The target was a bacterial cupin type-2 domain-containing protein: MLVPLNEQRFIKFADIKFNEVGDGVRRKIMSYGPDIMSVYVEFKKGSIGALHRHPHRQITYIQKGSFKVHIGDETQVLGAGDHYYIPADIPHGVEALEDAILIDMFTPARADFLPGT

The starting binder was a nanobody, numbered sequentially along its chain: QVQLVESGGGLVQAGGSLRLSCAASRYSLSYKTVAWFRRAPGKEREFVAAIYGSDDSTYYADSVKGRFTISRDHAKNTVSLQMNSLRPEDTAVYYCAIHGQYGRLNSAKSIKYWGQGTRVTVSA

Predicted starting complex, target first:
Amino acid sequence: MLVPLNEQRFIKFADIKFNEVGDGVRRKIMSYGPDIMSVYVEFKKGSIGALHRHPHRQITYIQKGSFKVHIGDETQVLGAGDHYYIPADIPHGVEALEDAILIDMFTPARADFLPGT
Amino acid sequence: QVQLVESGGGLVQAGGSLRLSCAASRYSLSYKTVAWFRRAPGKEREFVAAIYGSDDSTYYADSVKGRFTISRDHAKNTVSLQMNSLRPEDTAVYYCAIHGQYGRLNSAKSIKYWGQGTRVTVSA
Repeated sequence: MLVPLNEQRFIKFADIKFNEVGDGVRRKIMSYGPDIMSVYVEFKKGSIGALHRHPHRQITYIQKGSFKVHIGDETQVLGAGDHYYIPADIPHGVEALEDAILIDMFTPARADFLPGT
Repeated sequence: QVQLVESGGGLVQAGGSLRLSCAASRYSLSYKTVAWFRRAPGKEREFVAAIYGSDDSTYYADSVKGRFTISRDHAKNTVSLQMNSLRPEDTAVYYCAIHGQYGRLNSAKSIKYWGQGTRVTVSA
């Protein structure tokens, strides 16, 4: 049985520490409950989130910069203000074309991101 | 365990060509970010080329651009590096490598799995 997810209601950005997840990529797991999660991710220019898949549905908001976004067999360049949607188990990945920031939102929460799971 | 096996290395005269191949057993290279790195005697590993994304986008180090071509064969589950117009400076052990989830495309720190390497020697 998984550890119950945190129900903290107010999340201040400065209170969450970055976790380095790869060379040139760091993230903050910001807010979550059992059925939703929001994650802030910074990419240095030329860093990638390699193609992968998961059962969680995902919406991503691009806050800053631009990415080449791969979803299934399709590719587009998206920039600040743009969104993309990932259905369950569809391969997807990104390449940062400049220093950039995206916010990943999952349903259900990525329990694999949380300690004690 | 993922095992990457390079082949196609050898001795070649300057100006010649070689084709390196990387095969993976029990691991699909489809949709993976696959790179070639090389290490010359006395030097650090350096990036050569990568193939990534759903459209098989490619990226090359400046020193090999226009001479080397990376490609992927989904049916054979292989990635190849065609090396043309070889120079003595291309002499190195060439490694097939699979990128981890996150990292800079051209950084050895980003590599999750390394192959054993195949030696390429380019004589003057």

All structures and outcomes here are computed predictions, untested by experiment.

## Mutant 1: CDR2 and CDR3

The binder's mutations were Ser54 to Ile, Tyr102 to Asp and Arg104 to Leu. Ser54 had hydrogen-bonded to target His70 and Gly72, Tyr102 had rested against target Val21, Val25 and Phe43, and Arg104 had met target Asp23 and Lys44. Computed binding fell sharply, leaving no reliable placement for the binder. Lost hydrogen bonds and a charge beside a greasy patch may both have hurt.

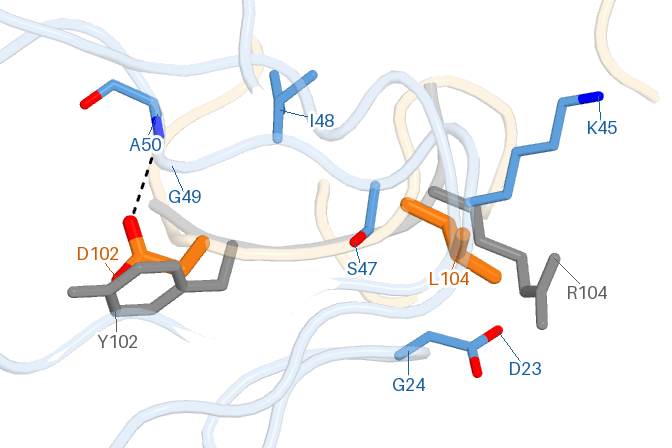
Tyr102 to Asp and Arg104 to Leu near target Asp23 and Ile48, with old side chains gray, new ones orange and target residues blue. Dashes in these pictures mark polar contacts in a single prediction; the discussion ignores those that don't recur across predictions.

## Mutant 2: along CDR3

Arg104 went to Thr, Leu105 to Phe and Ser110 to Arg. The first two had made backbone hydrogen bonds with target Asp23 and Gly46, respectively, while Ser110 had grazed Asp23. The calculation strongly disfavored this mutant, and its position was too uncertain to show why.

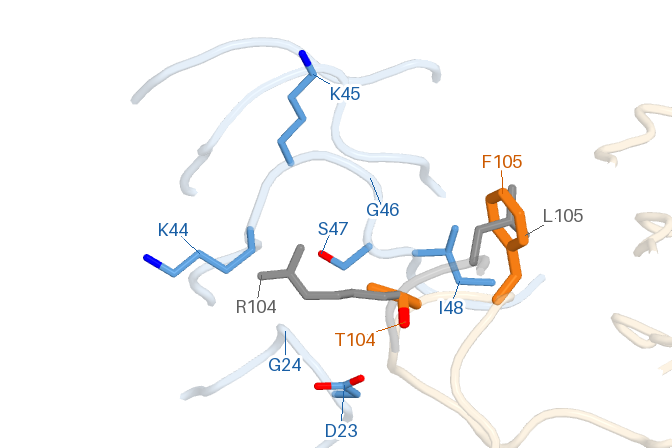
Arg104 to Thr and Leu105 to Phe near target Asp23 and Gly46.

## Mutant 3: all three loops

This mutant combined Thr33 to Val, Ser54 to Asn, His99 to Met and Tyr102 to Arg. Thr33 and His99 had touched target Ile48, Ser54 had bonded to His70 and Gly72, and Tyr102 had covered the Val21 patch. Predicted affinity was higher, making this the best design so far.

Asn54 kept hydrogen bonds to target His70 and Gly72 and added Thr75 and the Glu74 backbone. Its longer amide may have helped, though it was not tested alone. Met99 lay against target Ile48, which Val33 only brushed. Arg102 still touched target Val21 and Val25, despite the like charge of Arg27 nearby.

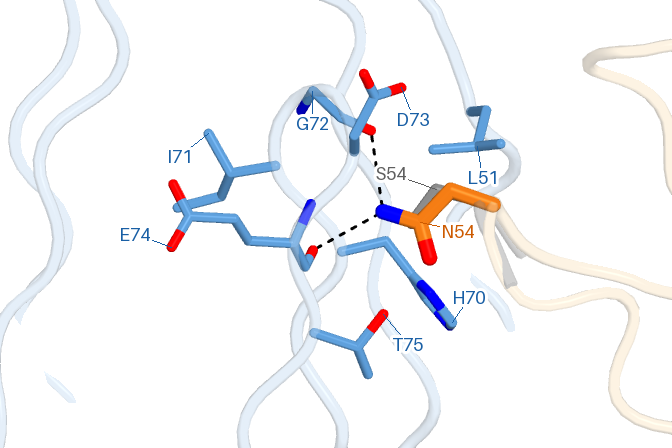
Ser54 to Asn near target His70, Glu74 and Thr75.

## Mutant 4: smaller side chains

Asn54 went back to Ser, and Gln101 to Gly. Asn54 had bonded along the target's His70 to Thr75 stretch, and Gln101 to the backbone of target Ala50. The predicted loss was large. Gly101 kept that backbone bond, but Ser54 held only target His70 and Asp73. Fewer hydrogen bonds or a floppier CDR3 could explain the drop.

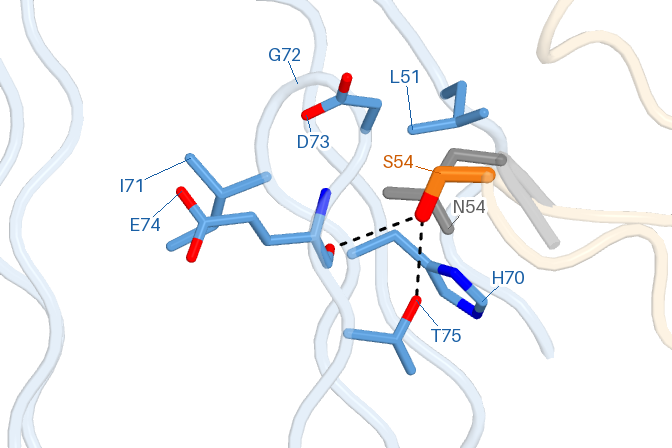
Asn54 to Ser near target His70 and Asp73.

## Mutant 5: position 54 and CDR3

The mutations were Asn54 to His, Arg104 to Asn, Leu105 to Tyr and Ser110 to Lys. On the target, Asn54 had engaged His70, Leu105 had touched Ile48, and the other two had sat by Asp23. Computed binding went far down. No dependable complex emerged, so the cause stayed unclear.

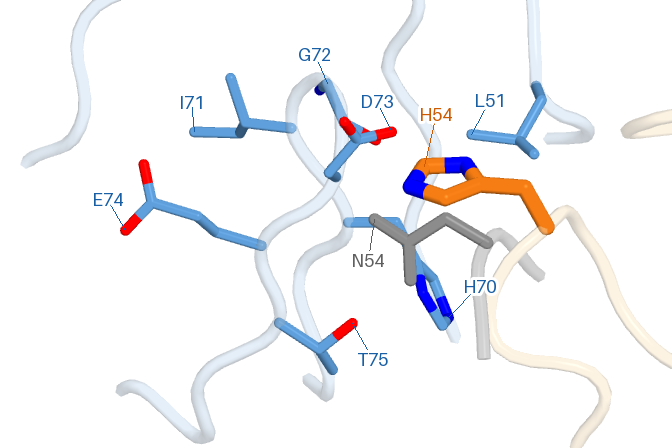
Asn54 to His, overlaid on the earlier pose near target His70 and Thr75.

## Mutant 6: moving a charge

Asp55 to His altered a residue salt-bridged to target Lys68, and Gly103 to Asp altered one whose backbone paired with target Ile48. Predicted affinity was much lower, with no clear binding position. The salt bridge may have been missed, or position 103 may have lacked room for a side chain.

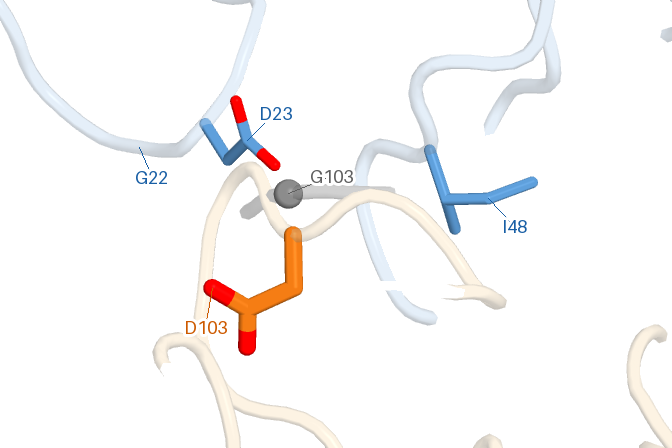
Gly103 to Asp, overlaid on the earlier pose near target Asp23 and Ile48.

## Mutant 7: CDR1 and position 107

Next came Tyr31 to Thr, Lys32 to Gly and Ser107 to His. Tyr31 had touched target Leu51 and Pro91, Lys32 had lacked a steady partner, and Ser107 had hydrogen-bonded to target Asp23. The calculation favored this mutant, and all three mutations were carried forward.

Thr31 still met Leu51, and His107 still bonded to Asp23. Elsewhere, binder Val33 settled against target Ala50, and binder Ser110 gained a hydrogen bond to Asp23, so the benefit may have come indirectly from the way the loops sat.

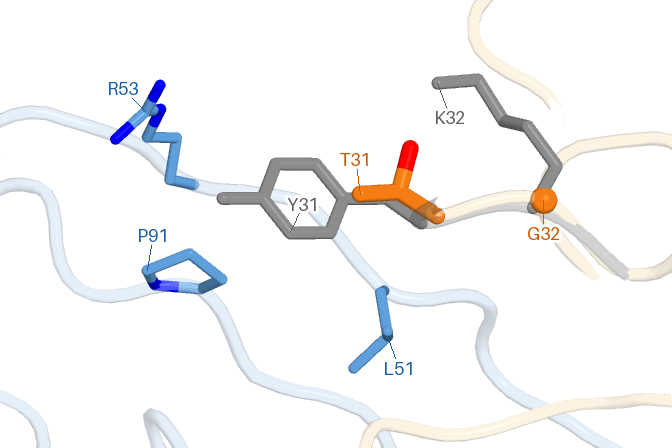
Tyr31 to Thr and Lys32 to Gly near target Leu51 and Pro91.

## Mutant 8: CDR2 and position 103

Tyr52 went to Phe, Ser57 to Thr and Gly103 to Arg. Their hydrogen bonds to the target had run from Tyr52 to the Gly49 and Val94 backbones, from Ser57 to Lys68, and from Gly103 to Ile48. A large predicted loss followed, and the binder could not be placed reliably. Crowding at position 103 was one plausible cause.

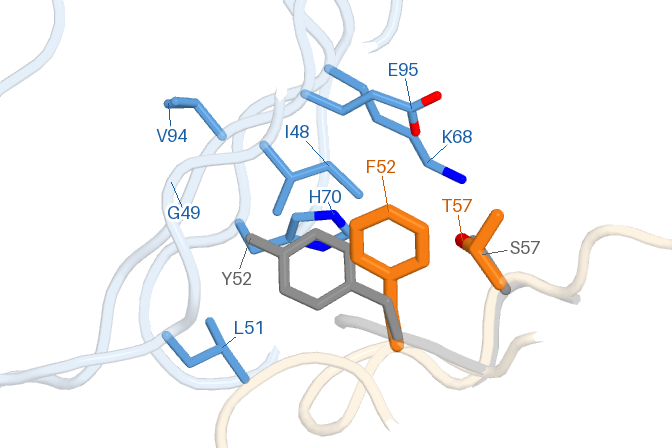
Tyr52 to Phe and Ser57 to Thr, overlaid on the earlier pose near target Lys68 and Val94.

## Mutant 9: position 54 and three neighbors

The mutations were Asn54 to Ser, Arg102 to Ile, Gly103 to Ile and Arg104 to Tyr. Their target partners had included His70, Val21, Ile48 and, through a salt bridge, Asp23, respectively. Computed binding dropped steeply, with no trustworthy pose. Rewriting consecutive residues may have disrupted the fit of CDR3.

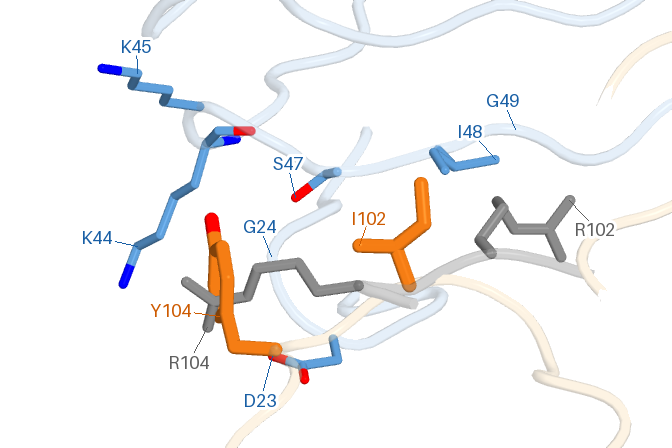
Arg104 to Tyr and Arg102 to Ile, overlaid on the earlier pose near target Asp23 and Ile48.

## Mutant 10: positions 100 and 104

Gly100, which had skimmed target Ala50, went to Tyr, and Arg104, the salt-bridge partner of target Asp23, went to Leu. The pair was heavily disfavored by the calculation. The interface was unresolved, but leucine cannot form that salt bridge, which may have contributed.

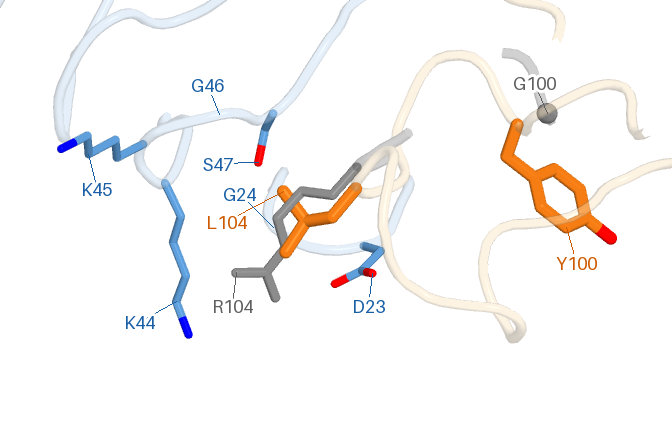
Arg104 to Leu and Gly100 to Tyr, overlaid on the earlier pose near target Asp23 and Ser47.

## Mutant 11: two tyrosines

Met99 to Tyr and Gly103 to Tyr changed residues that had met target Ile48, through packing and a backbone bond respectively. Predicted affinity was far lower, and no convincing arrangement appeared. The rings may have been too bulky for this spot.

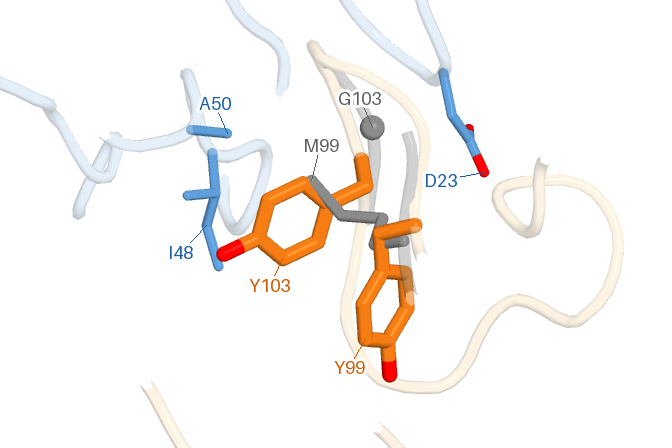
Gly103 to Tyr and Met99 to Tyr near target Ile48 and Ala50.

## Mutant 12: positions 54 and 104

Asn54 went to Thr and Arg104 to Tyr. The former had bonded around target His70, the latter to target Asp23. Computed binding plunged, and the binder's placement became uncertain. Weakening both polar attachments together was a possible reason.

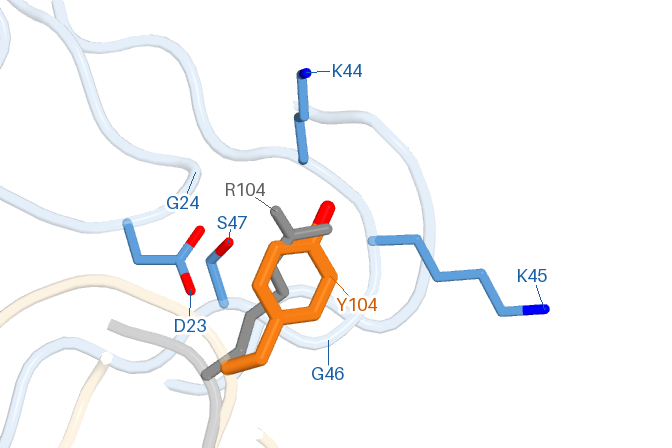
Arg104 to Tyr, overlaid on the earlier pose near target Asp23 and Ser47.

## Mutant 13: positions 52 and 105

This mutant paired Tyr52 to Leu with Leu105 to Val. Both old residues had touched target Ile48, and Tyr52 had also reached Ala50, Leu51 and His70 and bonded to the target backbone. The result was a predicted gain, and this became the best design so far.

Leu52 lay against target Ile48 and Glu95, and Val105 stayed on Ile48. The tyrosine's hydrogen bonds were apparently dispensable. Smaller aliphatic side chains may have fitted more comfortably, although the contacts alone did not explain the gain.

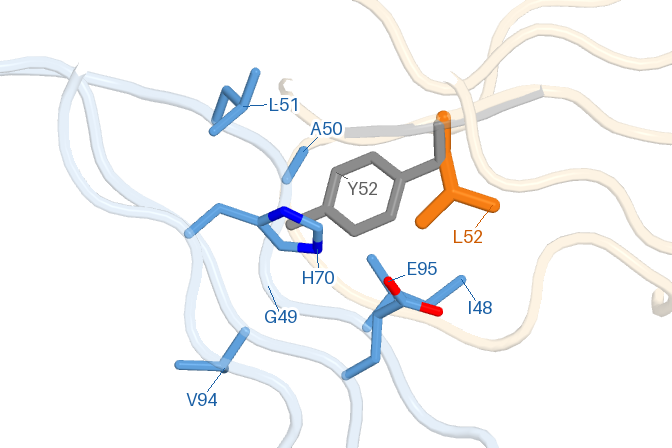
Tyr52 to Leu near target Ile48 and Glu95.

## Mutant 14: one change per loop

Thr31 went to Ile, Asn54 to Pro and Arg102 to Tyr. On the target, Thr31 had brushed Leu51, Asn54 had bonded around His70, and Arg102 had touched Val21 and Val25 near Arg27. Computed binding was about unchanged, and the mutations were not kept.

Pro54 touched target His70 and Asp73 without hydrogen bonds. Ile31 sat more firmly on Leu51, while Tyr102 removed the like-charge pairing and added target Phe43 and Gly49. Better packing may have offset the lost bonds.

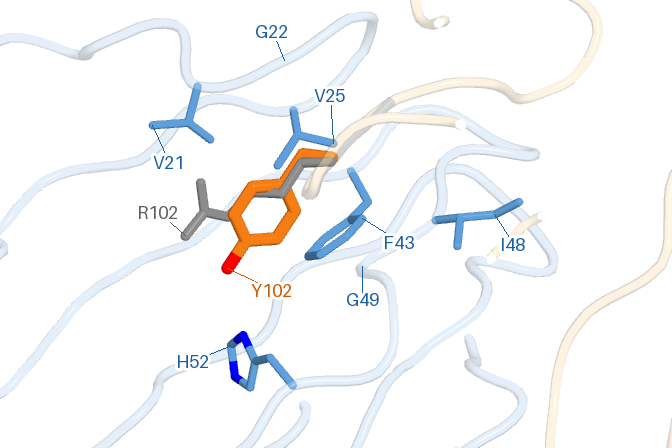
Arg102 to Tyr near target Val21, Val25 and Phe43.

## Mutant 15: a serine and two arginines

The mutations were Ser57 to Gly, Arg102 to Leu and Arg104 to Lys, at residues that had engaged target Lys68, the Val21 patch and Asp23, respectively. The calculation strongly disfavored them. Leu102 still covered the patch, but Gly57 lost the hydrogen bond to Lys68, and Lys104 touched Asp23 without a salt bridge. Those polar losses probably mattered.

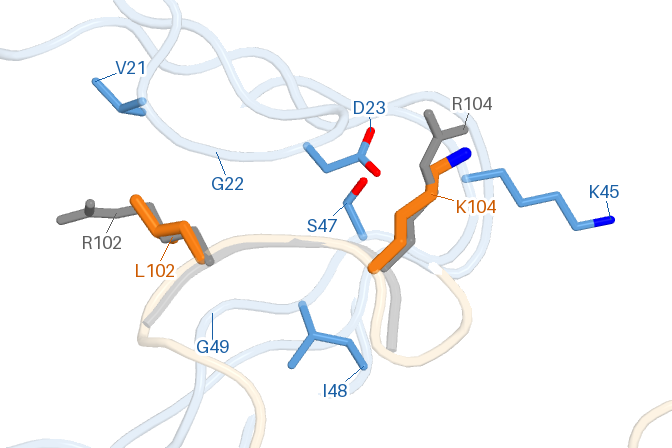
Arg102 to Leu and Arg104 to Lys near target Val21 and Asp23.

## Mutant 16: CDR2 and position 99

Asn54 went to His, Tyr59 to His and Met99 to Leu. Their target contacts had included His70, Glu95 and Ile48, respectively. Predicted affinity fell a long way. His59 and Leu99 kept their partners, but His54 touched His70 with none of asparagine's hydrogen bonds, a likely cost. Binder Val33 and Arg104 also lost packing against target Ala50 and Asp23.

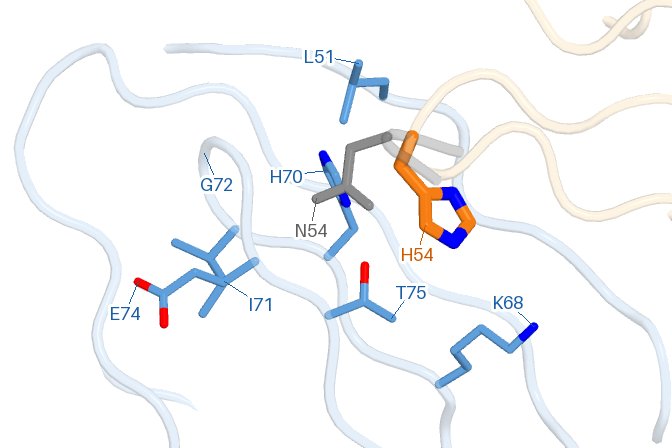
Asn54 to His near target His70 and Thr75.

## Mutant 17: positions 54 and 100

Asn54, bonded around target His70, went to Tyr, and Gly100, lightly touching target Ala50, went to Lys. There was a large predicted loss. Tyr54 leaned on target Leu51 and His70 without hydrogen bonding, and Lys100 gained no contact, so perhaps too little made up for the missing bonds.

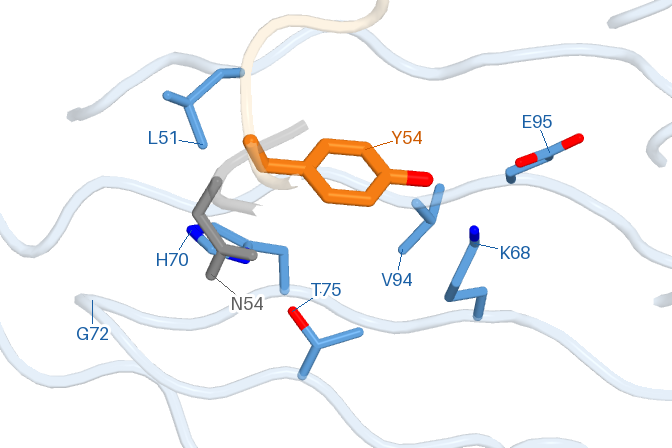
Asn54 to Tyr near target Leu51 and His70.

## Mutant 18: CDR1 and CDR3

This mutant combined Thr31 to Phe, Val33 to Leu, Arg104 to Thr and Ser110 to Tyr. Thr31 had grazed target Leu51, Val33 had touched target Ile48 and Ala50, and the others had bonded to target Asp23. Computed binding went sharply down, leaving no credible pose. Lost Asp23 bonds or added bulk in CDR1 could have been responsible.

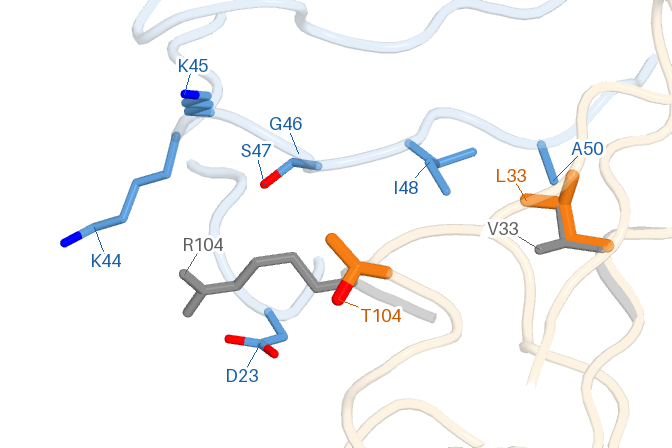
Arg104 to Thr and Val33 to Leu, overlaid on the earlier pose near target Asp23 and Ile48.

## What the predictions favored

The best design overall was mutant 13, which also carried the mutations of mutants 3 and 7. Its modelled interface was confident, and its predicted affinity far higher than the starting nanobody's.

Its sequence was: QVQLVESGGGLVQAGGSLRLSCAASRYSLSTGVVAWFRRAPGKEREFVAAILGNDDSTYYADSVKGRFTISRDHAKNTVSLQMNSLRPEDTAVYYCAIMGQRGRVNHAKSIKYWGQGTRVTVSA

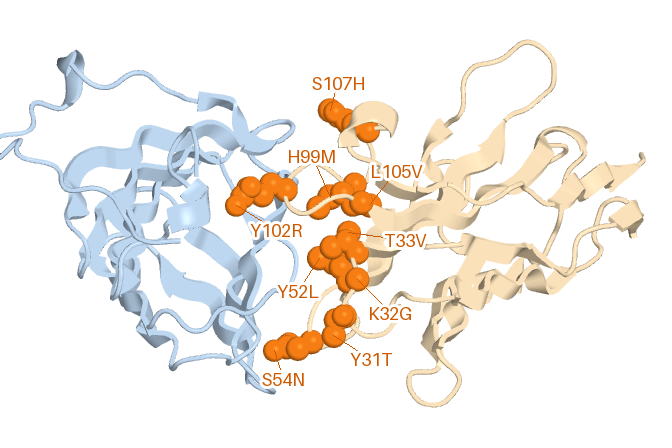
The final complex, with the target pale blue, the binder pale orange and side chains that differ from the start as orange spheres.

Because mutations always came in groups, the preferences of single positions remained inferences. The predictions favored modest hydrophobic side chains around target Ile48, supplied by binder Val33, Leu52, Met99 and Val105, alongside backbone bonds from Gln101 and Gly103. Polar contacts flanked this center. Binder Arg104, His107, Lys109 and Ser110 engaged target Asp23, Asp55 and Ser57 held target Lys68, Tyr59 bonded to target Glu95, and Asn54 bonded around target His70. At binder position 102, both Arg and Tyr could cover the target's Val21 and Val25.

The changes to avoid were any side chain at binder position 103 and any replacement of Arg104, even lysine, since every such mutant tried showed a large predicted loss. Replacing Gly100, or swapping Asn54 for Ser, Thr, His or Tyr, also accompanied large predicted losses, while Pro54 broke even in a mutant with extra packing elsewhere.